# Side-chain substitutions in a nanobody against a DZANK-type domain protein

The target was a DZANK-type domain-containing protein from a Chloroflexota bacterium.

Target sequence, possibly one domain of the protein: MQTCTICNALSPDTATHCVNCQSDLREYSSTSVALKRFRSNPRVKYVRITVAHNCCPACREREGAYSKDDAPRLPVEGCSSQHGCRCFYQPFLEDLYP

Starting nanobody, numbered sequentially along its chain: QVQLVESGGGLVQAGDSLRLSCAASGRTSSYYYMGWFRQALGKEREFVAVIFMSSGSTYYTDSVKGRFTISRDNAKNTVYLQMNSLKPEDTAVYYCARAKLFIRSGYELEFKYDYWGQGTQVTVSS

The predicted pose of the binder on its target:
Amino acid sequence: MQTCTICNALSPDTATHCVNCQSDLREYSSTSVALKRFRSNPRVKYVRITVAHNCCPACREREGAYSKDDAPRLPVEGCSSQHGCRCFYQPFLEDLYP
Amino acid sequence: QVQLVESGGGLVQAGDSLRLSCAASGRTSSYYYMGWFRQALGKEREFVAVIFMSSGSTYYTDSVKGRFTISRDNAKNTVYLQMNSLKPEDTAVYYCARAKLFIRSGYELEFKYDYWGQGTQVTVSS
């Protein structure tokens, strides 16, 4: 499921626009806003995609660390989870990670 | 299961070019690194180059920068190493590998290499 940062409504993983306010979820979903924020922060070098322990195979394949510009978008395309993709980004700063 | 098959090795003269290929078969995805390592006789295996299959982002060891180019063809799930201006010190067995990048609990970046090819010999005579 995708959370709209404009109105907080949930939309399906496949939606391109919020079901409630029609905002573009590629721009305004919580995961899209988070990734954009991390990419614009010069101290962030890598992001981790964190998966649920009972995630679907597509989500499990996305788990790991990526340079911030290489990270795949969320929700994971082809996620078969009944309640949709639950993956999220975690940032890693250059100075904290030897 | 993924299998990696290298090809394109051989005997060449210094200054020549050679192109290595590594084809991956089995379950595939573009969210992995693929790349090349090499091992000269009596030396430890060393990193040569990697490419992230999704974005095409590359990284090279210093001794090959400007001479070697890694590329990919996602339709064929294949990576290539174009080796130009070859030197005798490039003589080695070249191994293809697939990797994912992880952050360990100690906050270190770590490649985990889950599949390796059998290697292809490159010999550069002077």

All structures and effects were computed rather than measured, each effect by comparing predicted interfaces.

## 1. L101P

We began in the nanobody's CDR3, with proline in place of Leu101. The leucine lay against the target's Tyr46 and Ala65 and shared a backbone hydrogen bond with that alanine.

The modelled interaction got weaker, so the starting sequence remained our working design. The variant had no reliable placement on the target. Proline lacks an amide hydrogen and restricts the main chain, and either feature could have upset the backbone pairing.

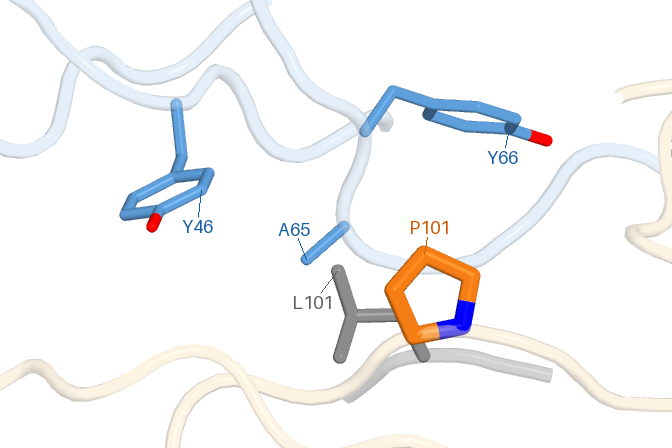
L101P, with the old side chain in gray, the new one in orange, and the target's Tyr46, Ala65 and Tyr66 in blue. The close-ups each come from a single predicted structure, whose polar contacts are dashed; the discussion ignores those that don't recur across predictions.

## 2. F52I

Over in CDR2, Phe52 rested on the target's Tyr66 and Asp70. This variant traded its ring for isoleucine.

The result was a weaker predicted interaction, and we kept phenylalanine. No dependable complex emerged to show why. Isoleucine branches right beside the backbone, a shape that may have fitted this spot poorly.

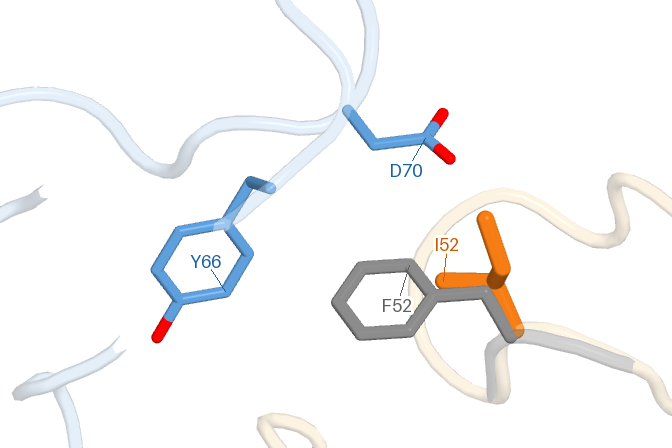
F52I, overlaid on the earlier design's pose beside the target's Tyr66 and Asp70.

## 3. E108K

Next came a charge reversal. Glu108 in CDR3, which leaned on the target's Pro98, became lysine.

This strengthened the modelled interaction, and E108K entered the working design. Yet the lysine made no lasting contact with the target, so the contacts did not explain the gain. Perhaps removing a negative charge near the acidic end of the target chain eased some repulsion.

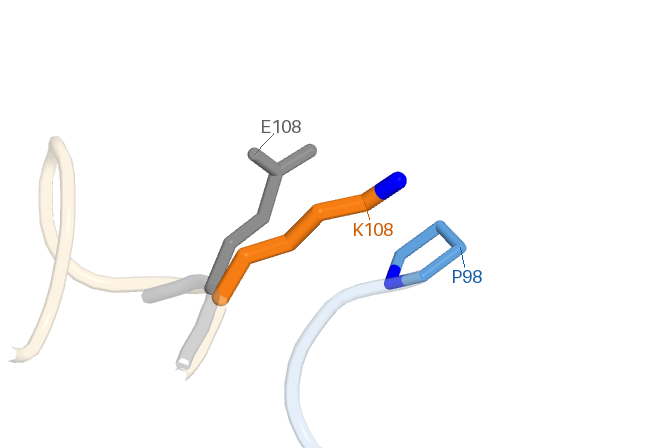
E108K, shown with the target's Pro98.

## 4. L101V

With Lys108 in place, the nanobody's Leu101 was shortened to valine. Its partners were still the target's Tyr46 and Ala65, including the backbone bond to Ala65.

The predicted interaction weakened, and leucine stayed. The variant could not be positioned with confidence. In this sequence context, valine may have offered too little reach to keep the loop seated.

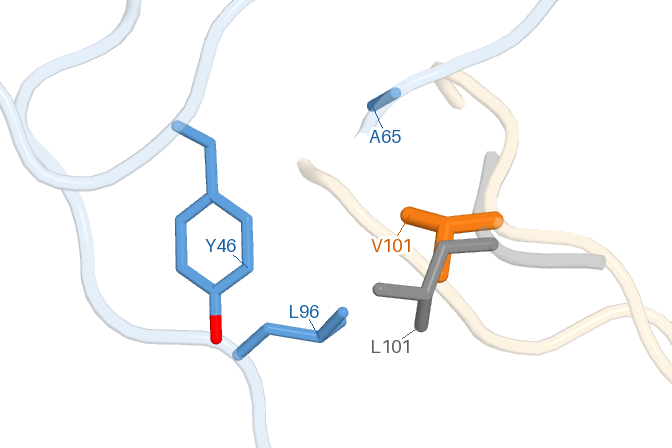
L101V among the target's Tyr46, Ala65 and Leu96.

## 5. L109I

Further along CDR3, Leu109 touched the target's Tyr46. Here it became isoleucine, the same atoms with the branch moved.

The modelled interaction was about as strong as before, and the working design kept leucine. Isoleucine reached the target's Ala65 and Phe92 as well as Tyr46. Touching more residues brought no clear benefit, which suggested that both shapes covered this hydrophobic patch adequately at that stage.

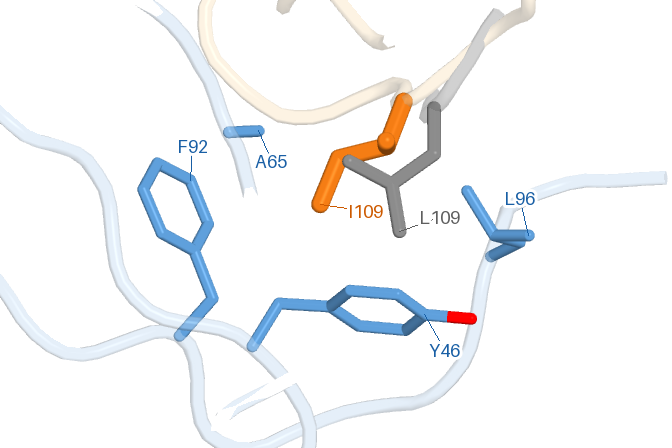
L109I with the target's Tyr46, Ala65, Phe92 and Leu96.

## 6. K100A/L109V

This variant trimmed two CDR3 side chains. Lys100, which hydrogen-bonded to the target's backbone at Glu61 and Glu63, became alanine. Leu109, against the target's Tyr46, became valine.

The computed interaction was much weaker, and neither substitution was kept. No convincing bound arrangement was found. Alanine has no amino group to offer backbone carbonyls, and valine covers less surface than leucine, so either loss could have contributed.

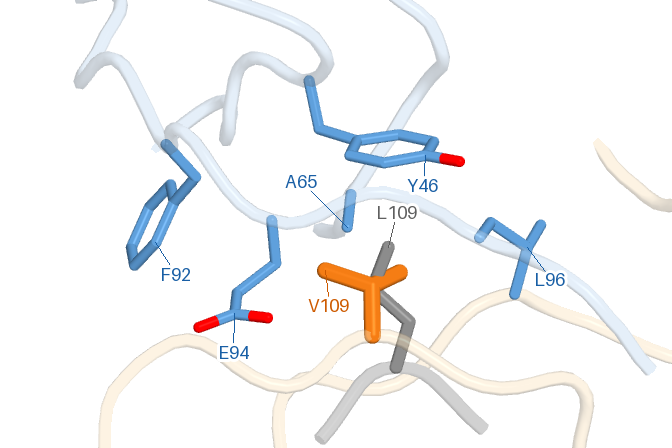
L109V near the target's Tyr46, Ala65, Phe92, Glu94 and Leu96.

## 7. F52L/F111W

Two of the nanobody's phenylalanines changed together. Phe52, on the target's Tyr66 and Asp70, became leucine. Phe111, which had no regular partner on the target, became tryptophan.

The modelled interaction grew stronger, and both joined the working design. Leu52 held on to the target's Asp70 while letting go of Tyr66, and Trp111 reached the target's Pro98. A broad indole ring suits a proline surface, making that contact a plausible source of the gain, although the two substitutions were not tested separately.

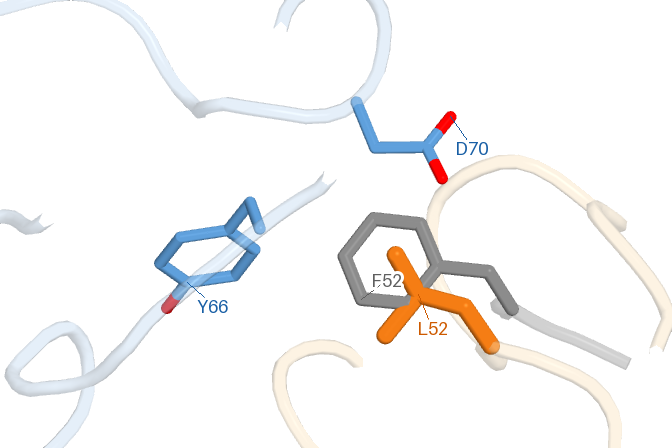
F52L beside the target's Tyr66 and Asp70.

## 8. L101V/F102M

Now two CDR3 neighbours changed. Leu101, on the target's Tyr46 and Ala65, became valine, while Phe102, lying across the target's Glu63 and Gly64, became methionine.

Together they made the predicted interaction much stronger, and we carried both forward. Val101 preserved leucine's contacts, backbone bond included, and Met102 touched only the target's Glu63.

The changes spread well beyond those positions. The nanobody's Tyr31 gained a hydrogen bond to the target's Arg62. Two framework residues engaged the target's Tyr97, Phe47 by packing and Thr61 by a hydrogen bond. Meanwhile, in CDR3, Ile103 left the target's Ala65 and Phe92, and Tyr107 eased away from that same phenylalanine.

The slimmer pair may have let the whole nanobody settle differently. Since L101V alone had weakened the modelled interaction, valine's effect probably depended on its company, whether Met102 or the recently added Leu52 and Trp111.

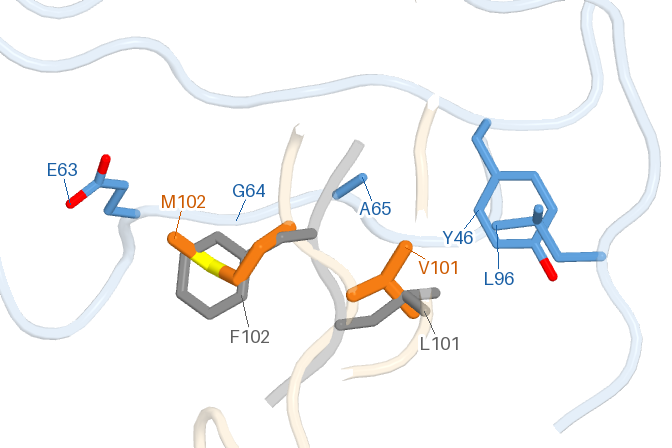
L101V/F102M with the target's Tyr46, Glu63, Gly64, Ala65 and Leu96.

## 9. L109I

In the new working design, Leu109 nestled among the target's Tyr46, Ala65, Phe92 and Leu96. Once again it was replaced by isoleucine.

The modelled interaction became far weaker, so leucine remained. Isoleucine kept the target's Tyr46 and Leu96 and met Glu94, but lost Ala65 and Phe92. The nanobody's Tyr107 returned to the target's Phe92, and its Trp111 packed against the target's Tyr97 and bonded to that residue's backbone. However, the hydrogen bond from Tyr31 and both framework contacts with Tyr97 disappeared.

A swap that had been neutral was now costly, probably because the rearranged interface depended more closely on leucine's shape.

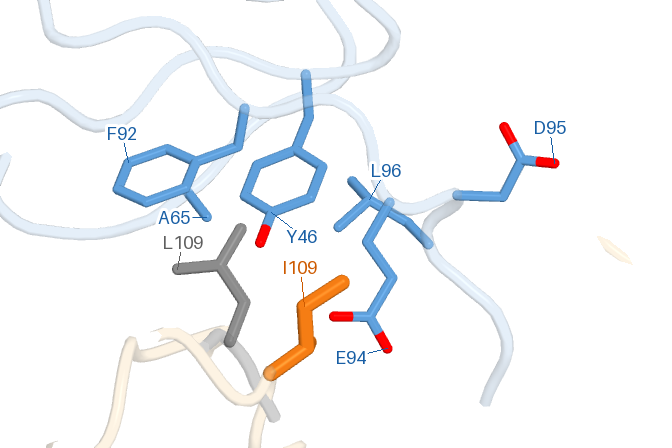
L109I among the target's Tyr46, Ala65, Phe92, Glu94, Asp95 and Leu96.

## 10. I103K/L109N

Here two hydrophobic CDR3 residues turned polar. Ile103, now against the target's Arg48, became lysine. Leu109, in the target's patch of Tyr46, Ala65, Phe92 and Leu96, became asparagine.

Predicted binding weakened sharply, and the pair was set aside. Lys103 still touched the target's Arg48, while Asn109 retained only Phe92 and Leu96 of the patch. There were two likely costs: placing positive charges side by side, and pressing an amide onto a nonpolar surface.

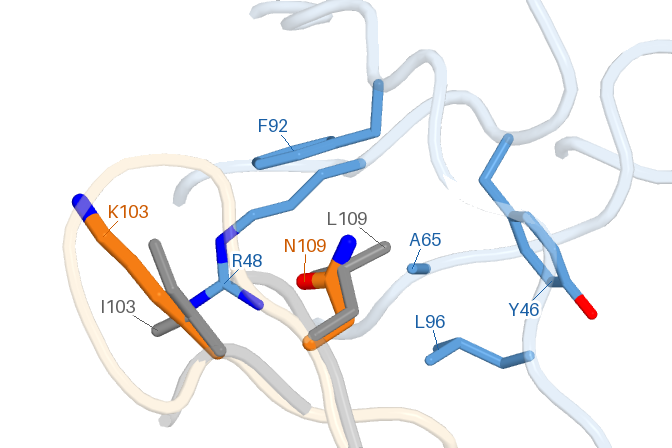
I103K/L109N with the target's Tyr46, Arg48, Ala65, Phe92 and Leu96.

## 11. L52N/M102I

The nanobody's Leu52, in contact with the target's Asp70, became asparagine. Its Met102, alongside the target's Glu63, became isoleucine.

A much weaker modelled interaction followed, leaving the working design unchanged. The complex was too uncertain to read contacts from. Asparagine may have removed useful nonpolar packing, and the stiffer isoleucine may have been unable to follow methionine's path.

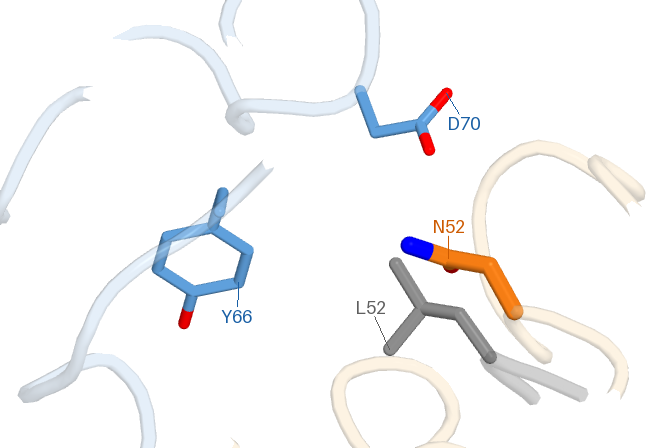
L52N next to the target's Tyr66 and Asp70.

## 12. V101L/W111F

This variant restored two of the nanobody's starting residues. Val101, on the target's Tyr46 and Ala65, went back to leucine. Trp111, on the target's Leu96 and Pro98, went back to phenylalanine.

The computed interaction came out far weaker, and valine and tryptophan stayed. Locally, little was lost: both restored residues kept those partners, and Leu101 maintained the backbone bond and added the target's Leu96. Elsewhere, the nanobody's Lys100 gained a hydrogen bond to the target's Tyr66, its Ile103 regained the target's Phe92, and its Tyr59 slid along the target from Pro98 to Leu96.

But the nanobody's Tyr31 lost its bond to the target's Arg62, and framework Phe47 came off the target's Tyr97. How the whole nanobody sat seemed to matter more than the local contacts.

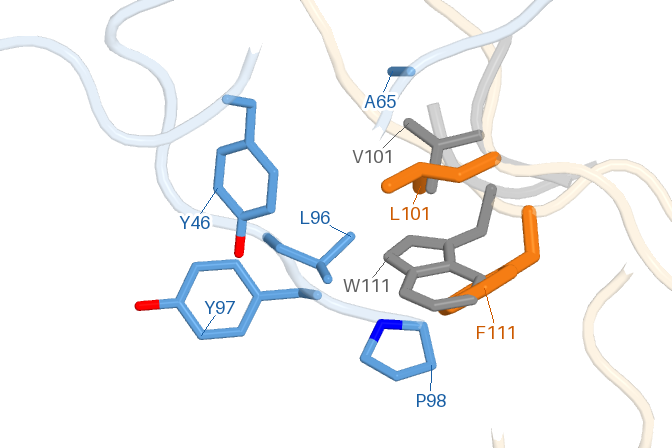
V101L/W111F with the target's Tyr46, Ala65, Leu96, Tyr97 and Pro98.

## 13. Y31K/L109N

In CDR1, Tyr31 lay against the target's Glu61, Arg62 and Pro72 and hydrogen-bonded to the arginine. It became lysine, while the nanobody's Leu109, in the hydrophobic patch, became asparagine.

The pair greatly weakened the modelled interaction and was dropped. No trustworthy docking remained. Lysine probably brought unwelcome charge toward the target's Arg62, but L109N had already featured in a large loss, so the blame could not be assigned.

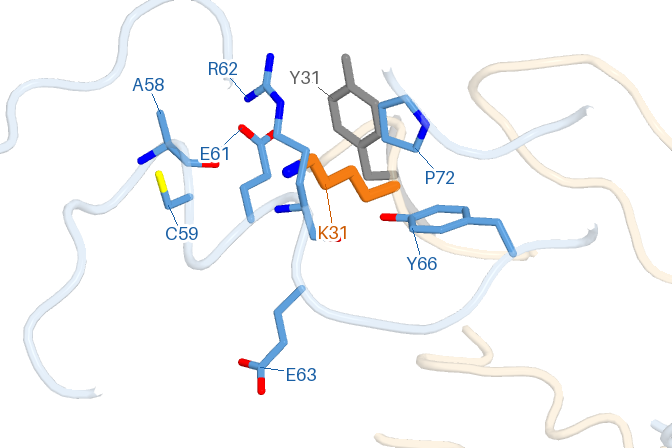
Y31K, overlaid on the earlier design's pose with the target's Ala58, Cys59, Glu61, Arg62, Glu63, Tyr66 and Pro72.

## 14. L52I/S57A

Both substitutions here faced the target's Asp70 from CDR2. Leu52, which pressed against it, became isoleucine, and Ser57, which hydrogen-bonded to it, became alanine.

We saw a far weaker predicted interaction and kept the working design. The variant's position was unresolved. Alanine lacks the hydroxyl that bonded to the aspartate, and isoleucine at 52 had been unfavorable on its own earlier, so both may have contributed.

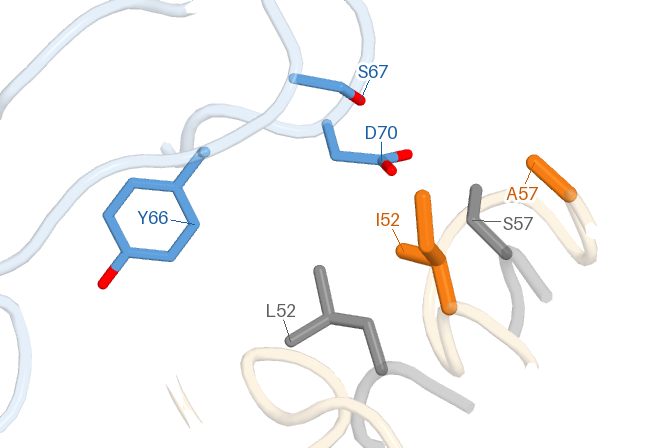
L52I/S57A beside the target's Tyr66, Ser67 and Asp70.

## 15. K100E/V101Y

Back in CDR3, glutamate replaced Lys100, the hydrogen-bond donor to the target's backbone at Glu61 and Glu63. Tyrosine replaced Val101, which sat on the target's Tyr46 and Ala65.

The modelled interaction weakened greatly, and neither was adopted. The prediction offered no clear binding mode. Glutamate cannot normally donate those bonds and would likely be repelled by this acidic stretch, while tyrosine may have crowded the backbone pairing.

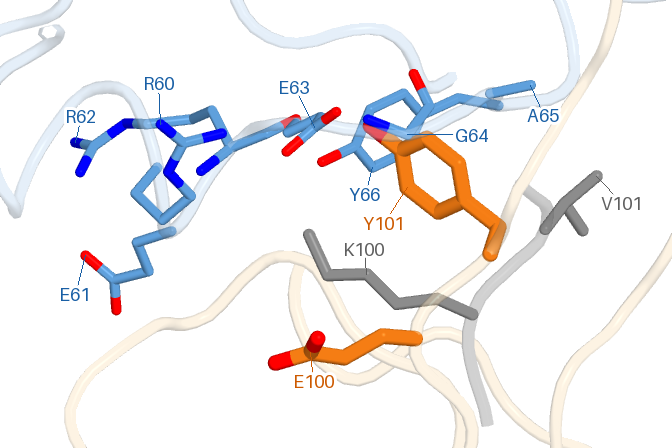
K100E/V101Y, overlaid on the earlier design's pose along the target's Arg60 through Tyr66.

## 16. S57T/V101Y

The same tyrosine substitution at Val101, facing the target's Tyr46 and Ala65, now came with threonine at the nanobody's Ser57, a hydrogen-bond partner of the target's Asp70.

Again the computed interaction was much weaker, and the working design stood. The nanobody found no well-defined seat. Because threonine retains a hydroxyl, the bulky tyrosine was the likelier cause, although threonine's extra methyl group could also have interfered.

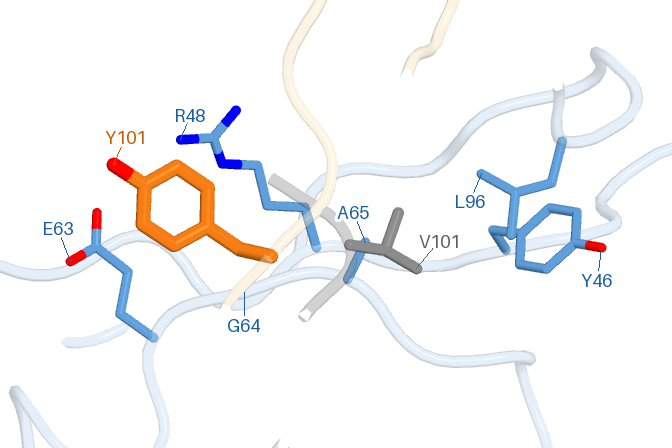
V101Y among the target's Tyr46, Arg48, Glu63, Gly64, Ala65 and Leu96.

## 17. M102I/Y107M

Within CDR3, Met102, against the target's Glu63, became isoleucine. Tyr107, which only grazed the target's Phe92, became methionine.

The modelled interaction got weaker, and we took neither forward. Met107 did settle against the target's Phe92, but Ile102 had no consistent partner, and the nanobody's Leu109 lost the target's Leu96. The added packing apparently did not make up for those losses.

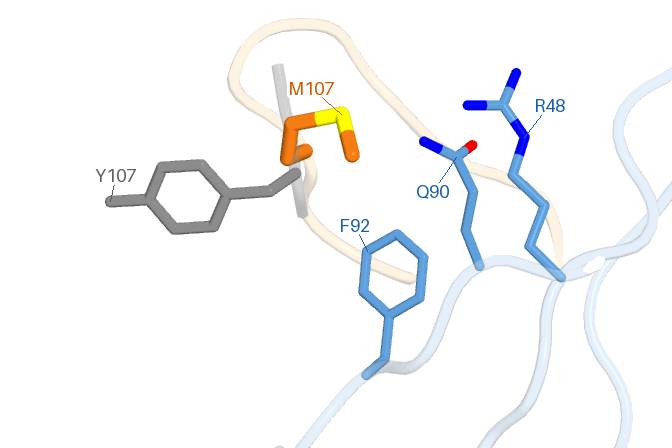
Y107M near the target's Arg48, Gln90 and Phe92.

## 18. R27K/Y31M

In CDR1, lysine replaced Arg27, which had formed a salt bridge with the target's Glu61 at the start but no longer held a stable contact. Methionine replaced Tyr31, the partner of the target's Glu61, Arg62 and Pro72.

Predicted binding was far weaker, and both substitutions were discarded. The bound geometry was uncertain. With Arg27 already disengaged, losing the tyrosine's ring and hydrogen bond seemed the more probable explanation.

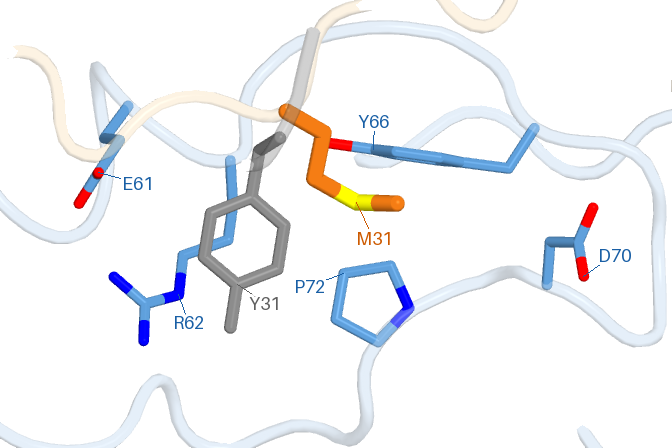
Y31M, overlaid on the earlier design's pose with the target's Glu61, Arg62, Tyr66, Asp70 and Pro72.

## What the predictions favored

The best design overall was variant 8, carrying F52L/L101V/F102M/E108K/F111W. Its interface was confidently predicted, and its modelled interaction was much stronger than that of the starting nanobody.

Its sequence: QVQLVESGGGLVQAGDSLRLSCAASGRTSSYYYMGWFRQALGKEREFVAVILMSSGSTYYTDSVKGRFTISRDNAKNTVYLQMNSLKPEDTAVYYCARAKVMIRSGYKLEWKYDYWGQGTQVTVSS

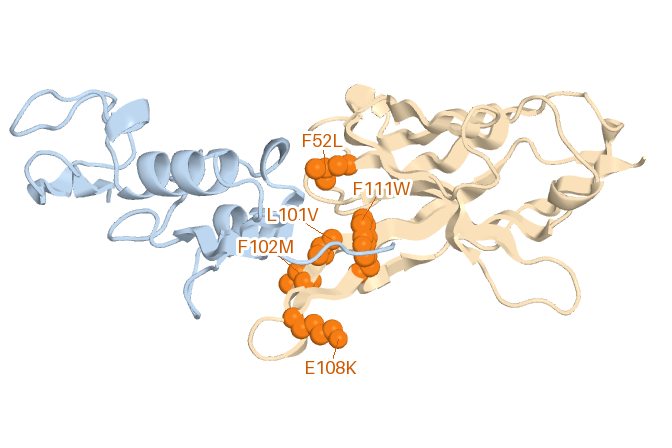
The whole final complex, with the target in pale blue, the nanobody in pale orange, and side chains that differ from the start as orange spheres.

In CDR3, the predictions favored a lysine at 100 donating hydrogen bonds to the target's backbone at Glu61 and Glu63. Beside it, they favored a compact valine at 101, paired with the backbone of the target's Ala65, in combination with a flexible methionine at 102. Leucine at 109 covered the target's Tyr46, Ala65, Phe92 and Leu96, and lysine was preferred to glutamate at 108.

Around that loop, the nanobody's Tyr31 supplied a ring and a hydrogen bond at the target's Arg62. CDR2 met the target's Asp70 with nonpolar Leu52 and the small hydrogen-bonding Ser55 and Ser57. The target's tail, Leu96 to Pro98, lay against the nanobody's aromatic Phe47, Tyr59 and Trp111, with a hydrogen bond from Thr61.

Single substitutions argued against proline at nanobody position 101, isoleucine at 52 and, once the interface had shifted, isoleucine at 109. Paired substitutions argued, less specifically, against tyrosine at 101, isoleucine at 102, polar residues at 52, 103 or 109, and replacing Tyr31, Ser57 or Lys100. Above all, the predictions favored side chains that fitted together, so a substitution judged in one background needed judging again when its neighbours changed.